Side-chain choices in a minibinder against MqsR

A phenylalanine sits on a helix of MqsR, with an isoleucine and a tyrosine for neighbours and charged and polar side chains close by. MqsR, the motility quorum-sensing regulator, is the toxin of a toxin-antitoxin system, and this one comes from Halanaerobium. Here it is the target of a 66-residue helical minibinder. All structures and binding effects below are computed, not measured.

The target sequence: MASANKLEINNFLSRMREVIGKINGFHFVDREKNLNSLYKHGLKIDIAKFYIETLEVKDYWKGPEPDDKEFNNYDWWFFAREINTALGNTLFYIKLRIETRGREQVICLSFHEADYPIDFPYK

The starting binder: SEKERRARREFRQVQLKGLLIFAFELIASYRKLNGGTFSFTRDERDKVAKTFARIADTLRQLAEVN

Predicted structure:
């Protein structure tokens, strides 16, 4: 069961595109799993940014889900999409948040191969 | 070491393939946004140009490995 309807997802994606396009509007978290996935697939952060910018409602998996572990009130949104890479067409898991404290940024916490199949609510 | 040089060469080959695939998809996306034409905006042209510059740099680096 989807946590968001199509209007809410479109609103998130529209706002995400607005923020990510600003100078310093994108933060790709350099976790080992993210960096190893980029390295393996012949991708770079700006290429990952392109695939984040072009996400659609059909790529939505789940969210928003609150992150209340570290005294922040921002929601996580979860997407996945097929990306044609150096290793062929591969399903990537993408976890995003829009932060508004100080400089607005889109935070990409996860950008790596999906570990399991994903049911897309609106595919 | 030779092992390290071989690993760097293999990485650059993977990177080159990824950049080539991305360049093709980027151009296809911008054509779609521009009615199937190559009448790209300045920002779109800059993004394509930067991608091809990276391809050229990667090719040059591979040529230097002798």
């Amino acid at each position: 069961m989807a946590s968001a309807n199509k209007l809410e997802i479109n609103n998130f994606l529209s706002r995400m595109r607005e923020v990510i396009g600003k100078i310093n509007g994108f933060h790709f978290v350099d976790r080992e799993k993210n960096l190893n996935s980029l390295y393996k697939h012949g991708l770079k952060i700006d290429i990952a940014k392109f695939y984040i910018e072009t996400l659609e409602v059909k790529d939505y998996w789940k969210g928003p889900e609150p992150d209340d572990k570290e005294f922040n009130n921002y929601d996580w949104w979860f997407f996945a999409r097929e990306i044609n890479t150096a290793l062929g067409n591969t399903l990537f898991y993408i976890k995003l948040r829009i932060e508004t404290r100080g400089r607005e940024q889109v935070i990409c916490l996860s950008f790596h191969e999906a570990d399991y199949p994903i049911d897309f609510p609106y595919k | 070491s030779e092992k390290e040089r071989r690993a760097r060469r293999e990485f650059r080959q993977v990177q080159l393939k990824g950049l080539l695939i991305f360049a093709f998809e980027l151009i296809a996306s911008y054509r779609k946004l521009n009615g199937g034409t190559f009448s790209f905006t300045r920002d779109e042209r800059d993004k394509v140009a930067k991608t091809f510059a990276r391809i050229a740099d990667t090719l040059r680096q591979l040529a230097e490995v002798n």

Mutations are always in the binder. Each variant is made from and compared with the parent sequence, meaning the best design so far.

The first variant is E25V, which is predicted to be damaging. It swaps an acid on the binder's first helix for a small, branched hydrophobic residue. Neither it nor the starting binder can be placed reliably on the target, so contacts offer no explanation. The parent sequence stands.

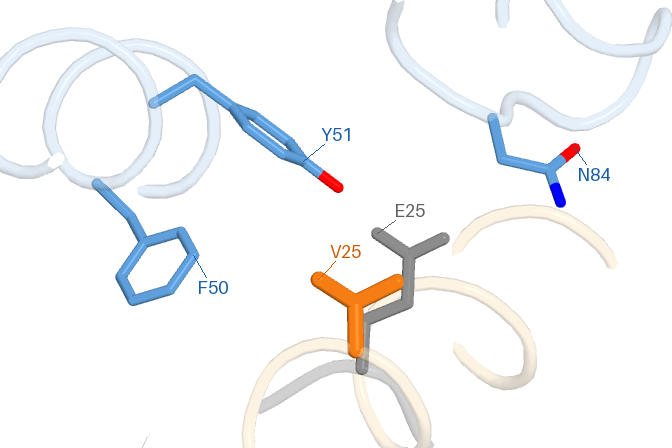
E25V near target F50, Y51 and N84, with the old side chain in gray, the new one in orange and target residues in blue. The close-ups each come from a single predicted structure, whose polar contacts are dashed; only those that persist from model to model count as bonds in the text.

R54D, on the second helix, has a large positive predicted effect. The binder now settles into a well-defined position, with D54 forming a salt bridge to target K44. Replacing a positive charge near that lysine probably relieves repulsion and adds attraction, outweighing the like charge of nearby target D46. This becomes the parent sequence.

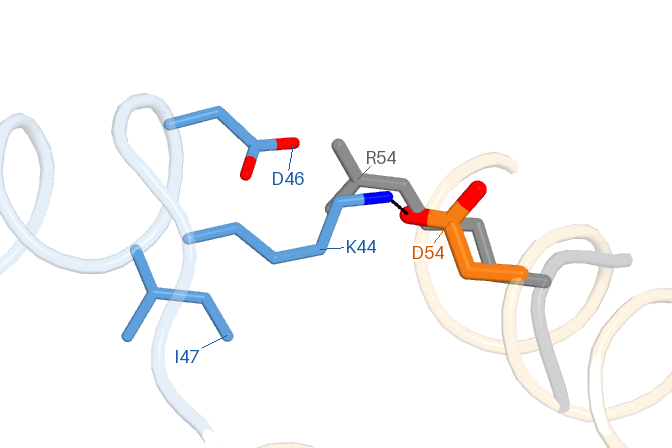
R54D with target K44, D46 and I47.

S29H, on the first helix, is predicted to be advantageous. Serine only grazes target F50, whereas histidine rests against it. The larger, flat side chain plausibly covers more of the aromatic ring. H29 is carried forward alongside D54.

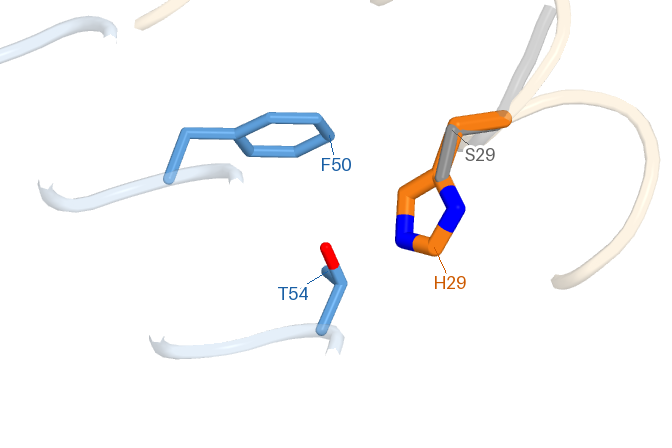
S29H beside target F50 and T54.

In this new background, E25V is predicted to be severely damaging. E25 hydrogen-bonds to target N84, and with valine the binder's placement becomes uncertain. Valine's side chain cannot make that bond, which may be helping to position this particular parent sequence.

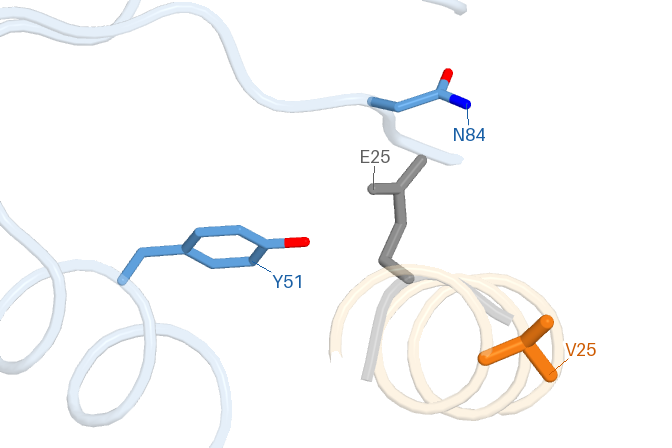
E25V laid onto the parent's pose, with target Y51 and N84.

For F22M, the predicted effect is strongly negative. F22, on the first helix, nestles against target I47, F50 and Y51, while the methionine variant has no dependable binding geometry. Methionine is hydrophobic too, but its flexible chain may be a poor substitute for a broad, rigid ring.

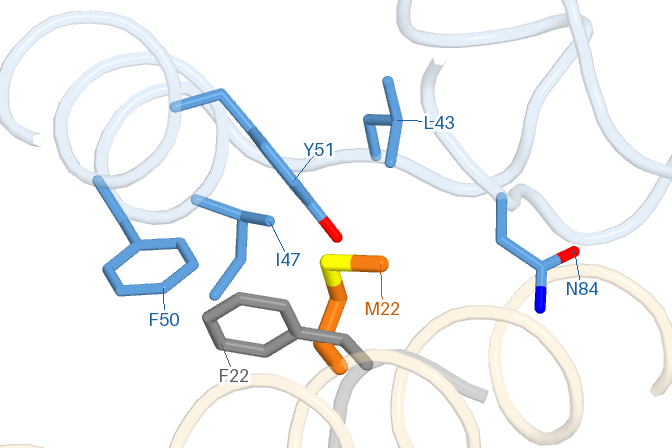
F22M among target L43, I47, F50, Y51 and N84.

D46R is predicted to be tolerated, with essentially no change. Neither residue at this position on the binder's second helix keeps a lasting contact with the target, which may be why reversing the charge matters so little. Binder Q15 picks up a contact with target K44, but the mutation is not retained.

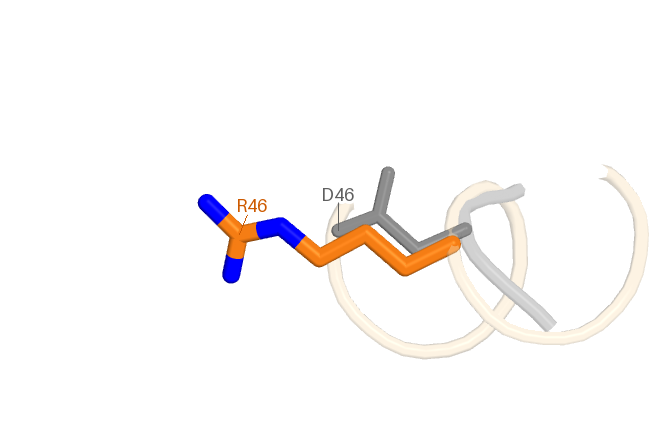
D46R, with no target residue close enough to draw.

F22L has a large negative predicted effect. The ring that meets target I47, F50 and Y51 gives way to a smaller, branched side chain, and the binder no longer docks convincingly. Together with methionine, this suggests that the patch needs phenylalanine's size or shape as well as its greasiness.

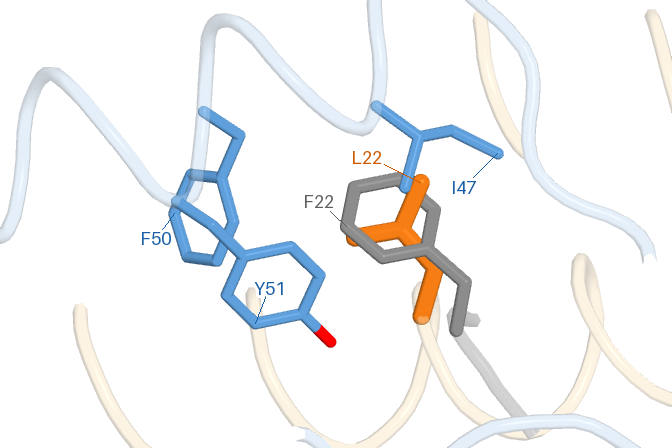
F22L facing target I47, F50 and Y51.

The combination I21F+S39E+A56G is predicted to be damaging. On the first helix, F21 lies against target N84, as isoleucine does. Binder positions 39, in the loop, and 56, on the second helix, make no persistent contact before or after. Binder E25 loses its hydrogen bond to target N84 and leans on target Y51. That shift could contribute, as could glycine's tendency to loosen a helix, but the effects cannot be separated.

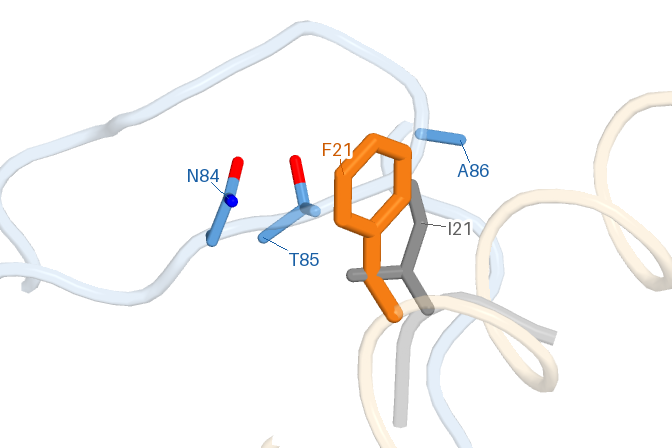
I21F near target N84, T85 and A86.

With V14R+K17L+I21R, all on the first helix, the predicted effect is negative. Where V14 only skims the target, R14 hydrogen-bonds to target Y39 and the backbones of Y39 and K40, and presses against Y39 and A86. R21 keeps the contact with target N84 and adds T85, bonding to its backbone. However, L17 touches target A86 without lysine's backbone hydrogen bond, and binder E25 loses its bond to N84. New hydrogen bonds evidently do not guarantee a better prediction.

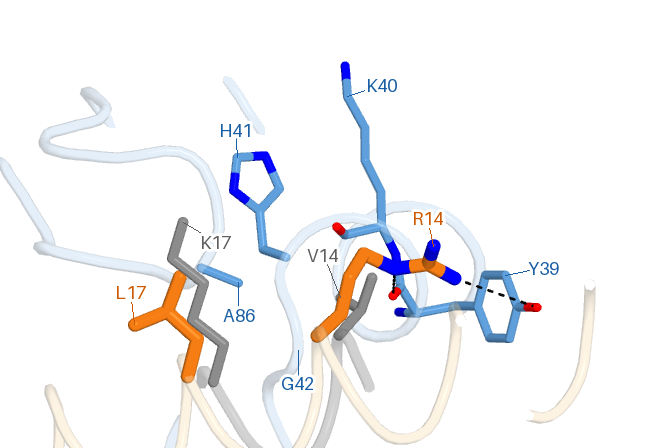
V14R+K17L with target Y39, K40, H41, G42 and A86.

I21M+F22Y+D54L is predicted to be damaging. M21 reaches target T85 as well as N84, but Y22 loses target Y51 while keeping I47 and F50, and L54 gives up the salt bridge to target K44. Binder E25 loses its bond to N84, and binder K50 loses both a salt bridge to target D46 and an unfavorable approach to K44. No single mutation can take the blame.

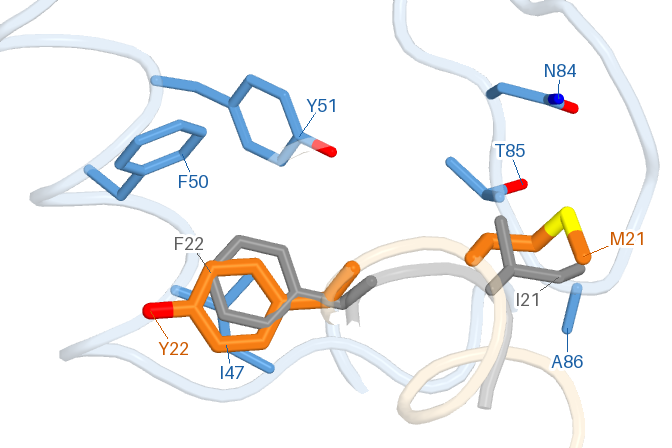
I21M+F22Y with target I47, F50, Y51, N84, T85 and A86.

A strongly negative predicted effect follows from K17V+G18N+F22L. In the parent sequence, K17 bonds to target A86, G18 brushes target H41, G42 and A86, and F22 covers the hydrophobic patch. The variant cannot be placed with confidence. F22L does comparable harm alone, so this says little about the other two mutations.

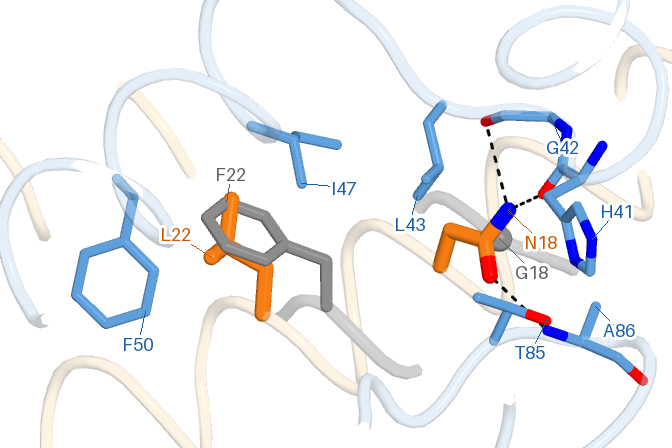
G18N+F22L near target H41, G42, I47, F50 and A86.

On its own, K17L is predicted to be damaging. Leucine preserves the packing against target A86 but cannot donate a hydrogen bond to its backbone. Lysine appears to do two jobs here, packing with its carbon chain and bonding with its amino tip.

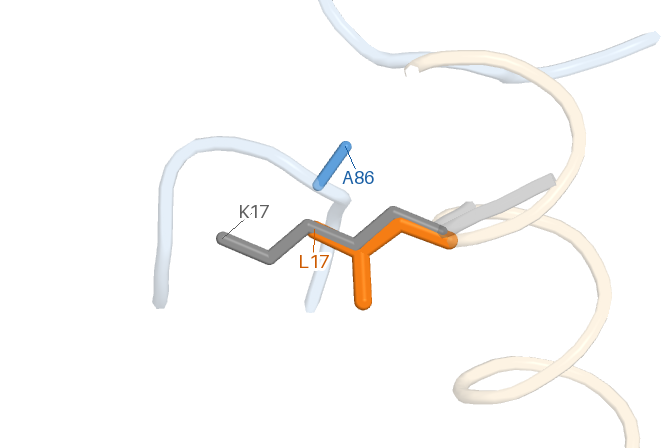
K17L beside target A86.

G18F, on the first helix, is predicted to be highly damaging. Glycine lies just within reach of target H41, G42 and A86, and with phenylalanine no clear binding arrangement emerges. The helix probably passes too close to the target here to admit a bulky ring.

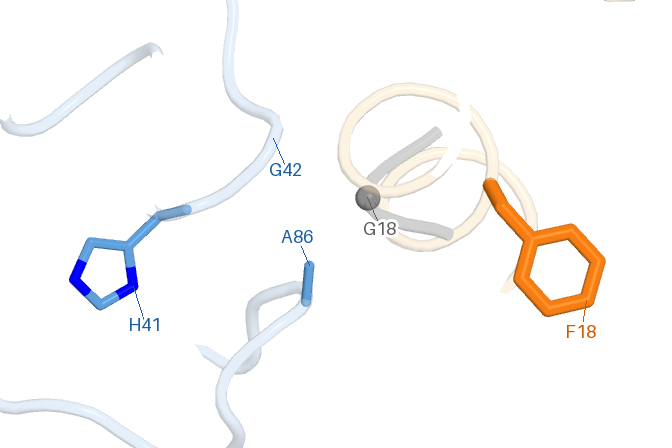
G18F laid onto the parent's pose, with target H41, G42 and A86.

The predicted effect of L16A+K17L+I21R is negative. Position 16, on the first helix, has no stable target contact with either residue. R21 keeps target N84, adds A86 and bonds to the backbone of T85, while L17 again lacks the bond to A86. Binder E25 and K50 also lose their polar links to target N84 and D46, respectively. K17L alone could account for the decline.

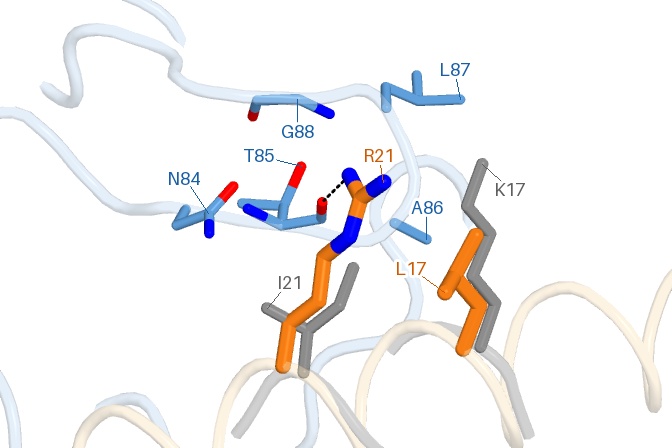
K17L+I21R with target N84, T85, A86, L87 and G88.

K17F carries a large negative predicted effect. Like leucine, phenylalanine stays against target A86 and forfeits the backbone hydrogen bond. The contacts do not explain the heavier penalty, though the ring may fit poorly beside this target loop.

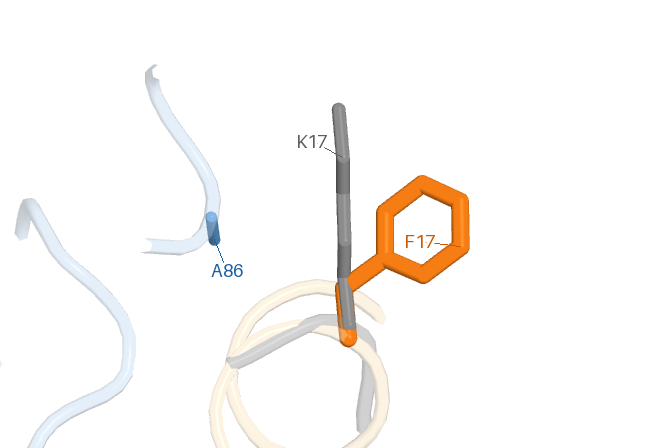
K17F next to target A86.

R12L+F24P+E25V, all on the first helix, is predicted to be advantageous and becomes the parent sequence. V25 packs against target F50, replacing glutamate's hydrogen bond to N84. Positions 12 and 24 hold no steady target contact before or after, and binder D54 now rests against target K44 without the salt bridge. Since E25V alone is predicted to be damaging, its companions evidently change the context. Proline might bend the helix and reposition valine, but no variant isolates that effect.

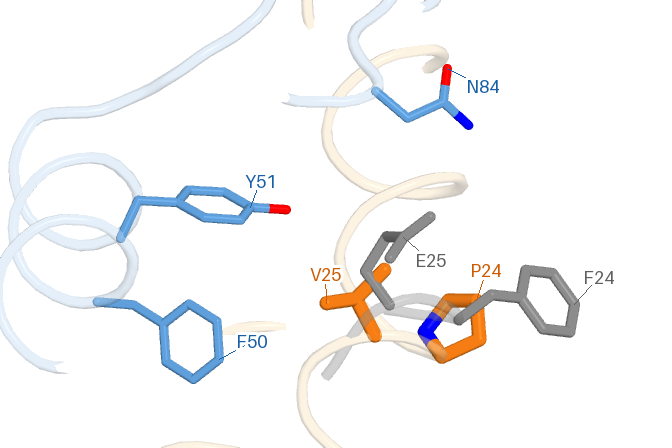
F24P+E25V near target F50, Y51 and N84.

The best design overall carries R12L+F24P+E25V+S29H+R54D. It is predicted to be far better than the start and has a confidently modelled interface.

Its sequence: SEKERRARREFLQVQLKGLLIFAPVLIAHYRKLNGGTFSFTRDERDKVAKTFADIADTLRQLAEVN

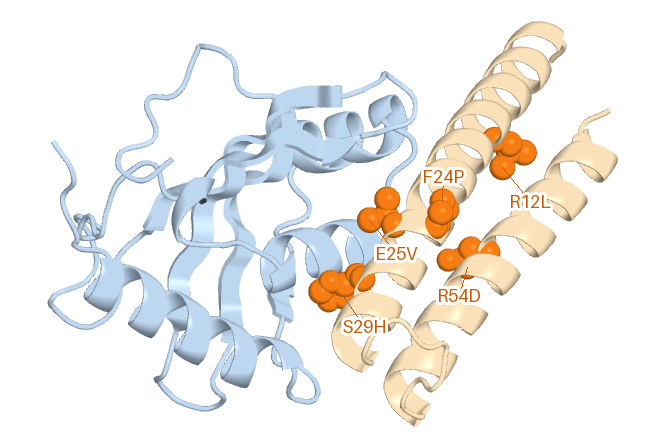
The whole final complex, with the target in pale blue, the binder in pale orange and side chains that differ from the start as orange spheres.

The predictions favor a binder that covers target F50 and its neighbours. Binder F22 meets target I47, F50 and Y51, while V25, L26 and H29 gather around F50. Along the same helix, F11 contacts target Y39, I21 lies against target N84 and T85, and K17 bonds to the backbone of target A86. On the second helix, the favored arrangement is complementary charge, with binder D54 beside target K44 and binder K50 paired with target D46.

They disfavor methionine or leucine at binder position 22, a bulky ring at 18, hydrophobic replacements for K17 and arginine at 54. Position 25 depends on its surroundings: valine is favored only in the company of R12L+F24P, and glutamate is preferred in the other backgrounds tried.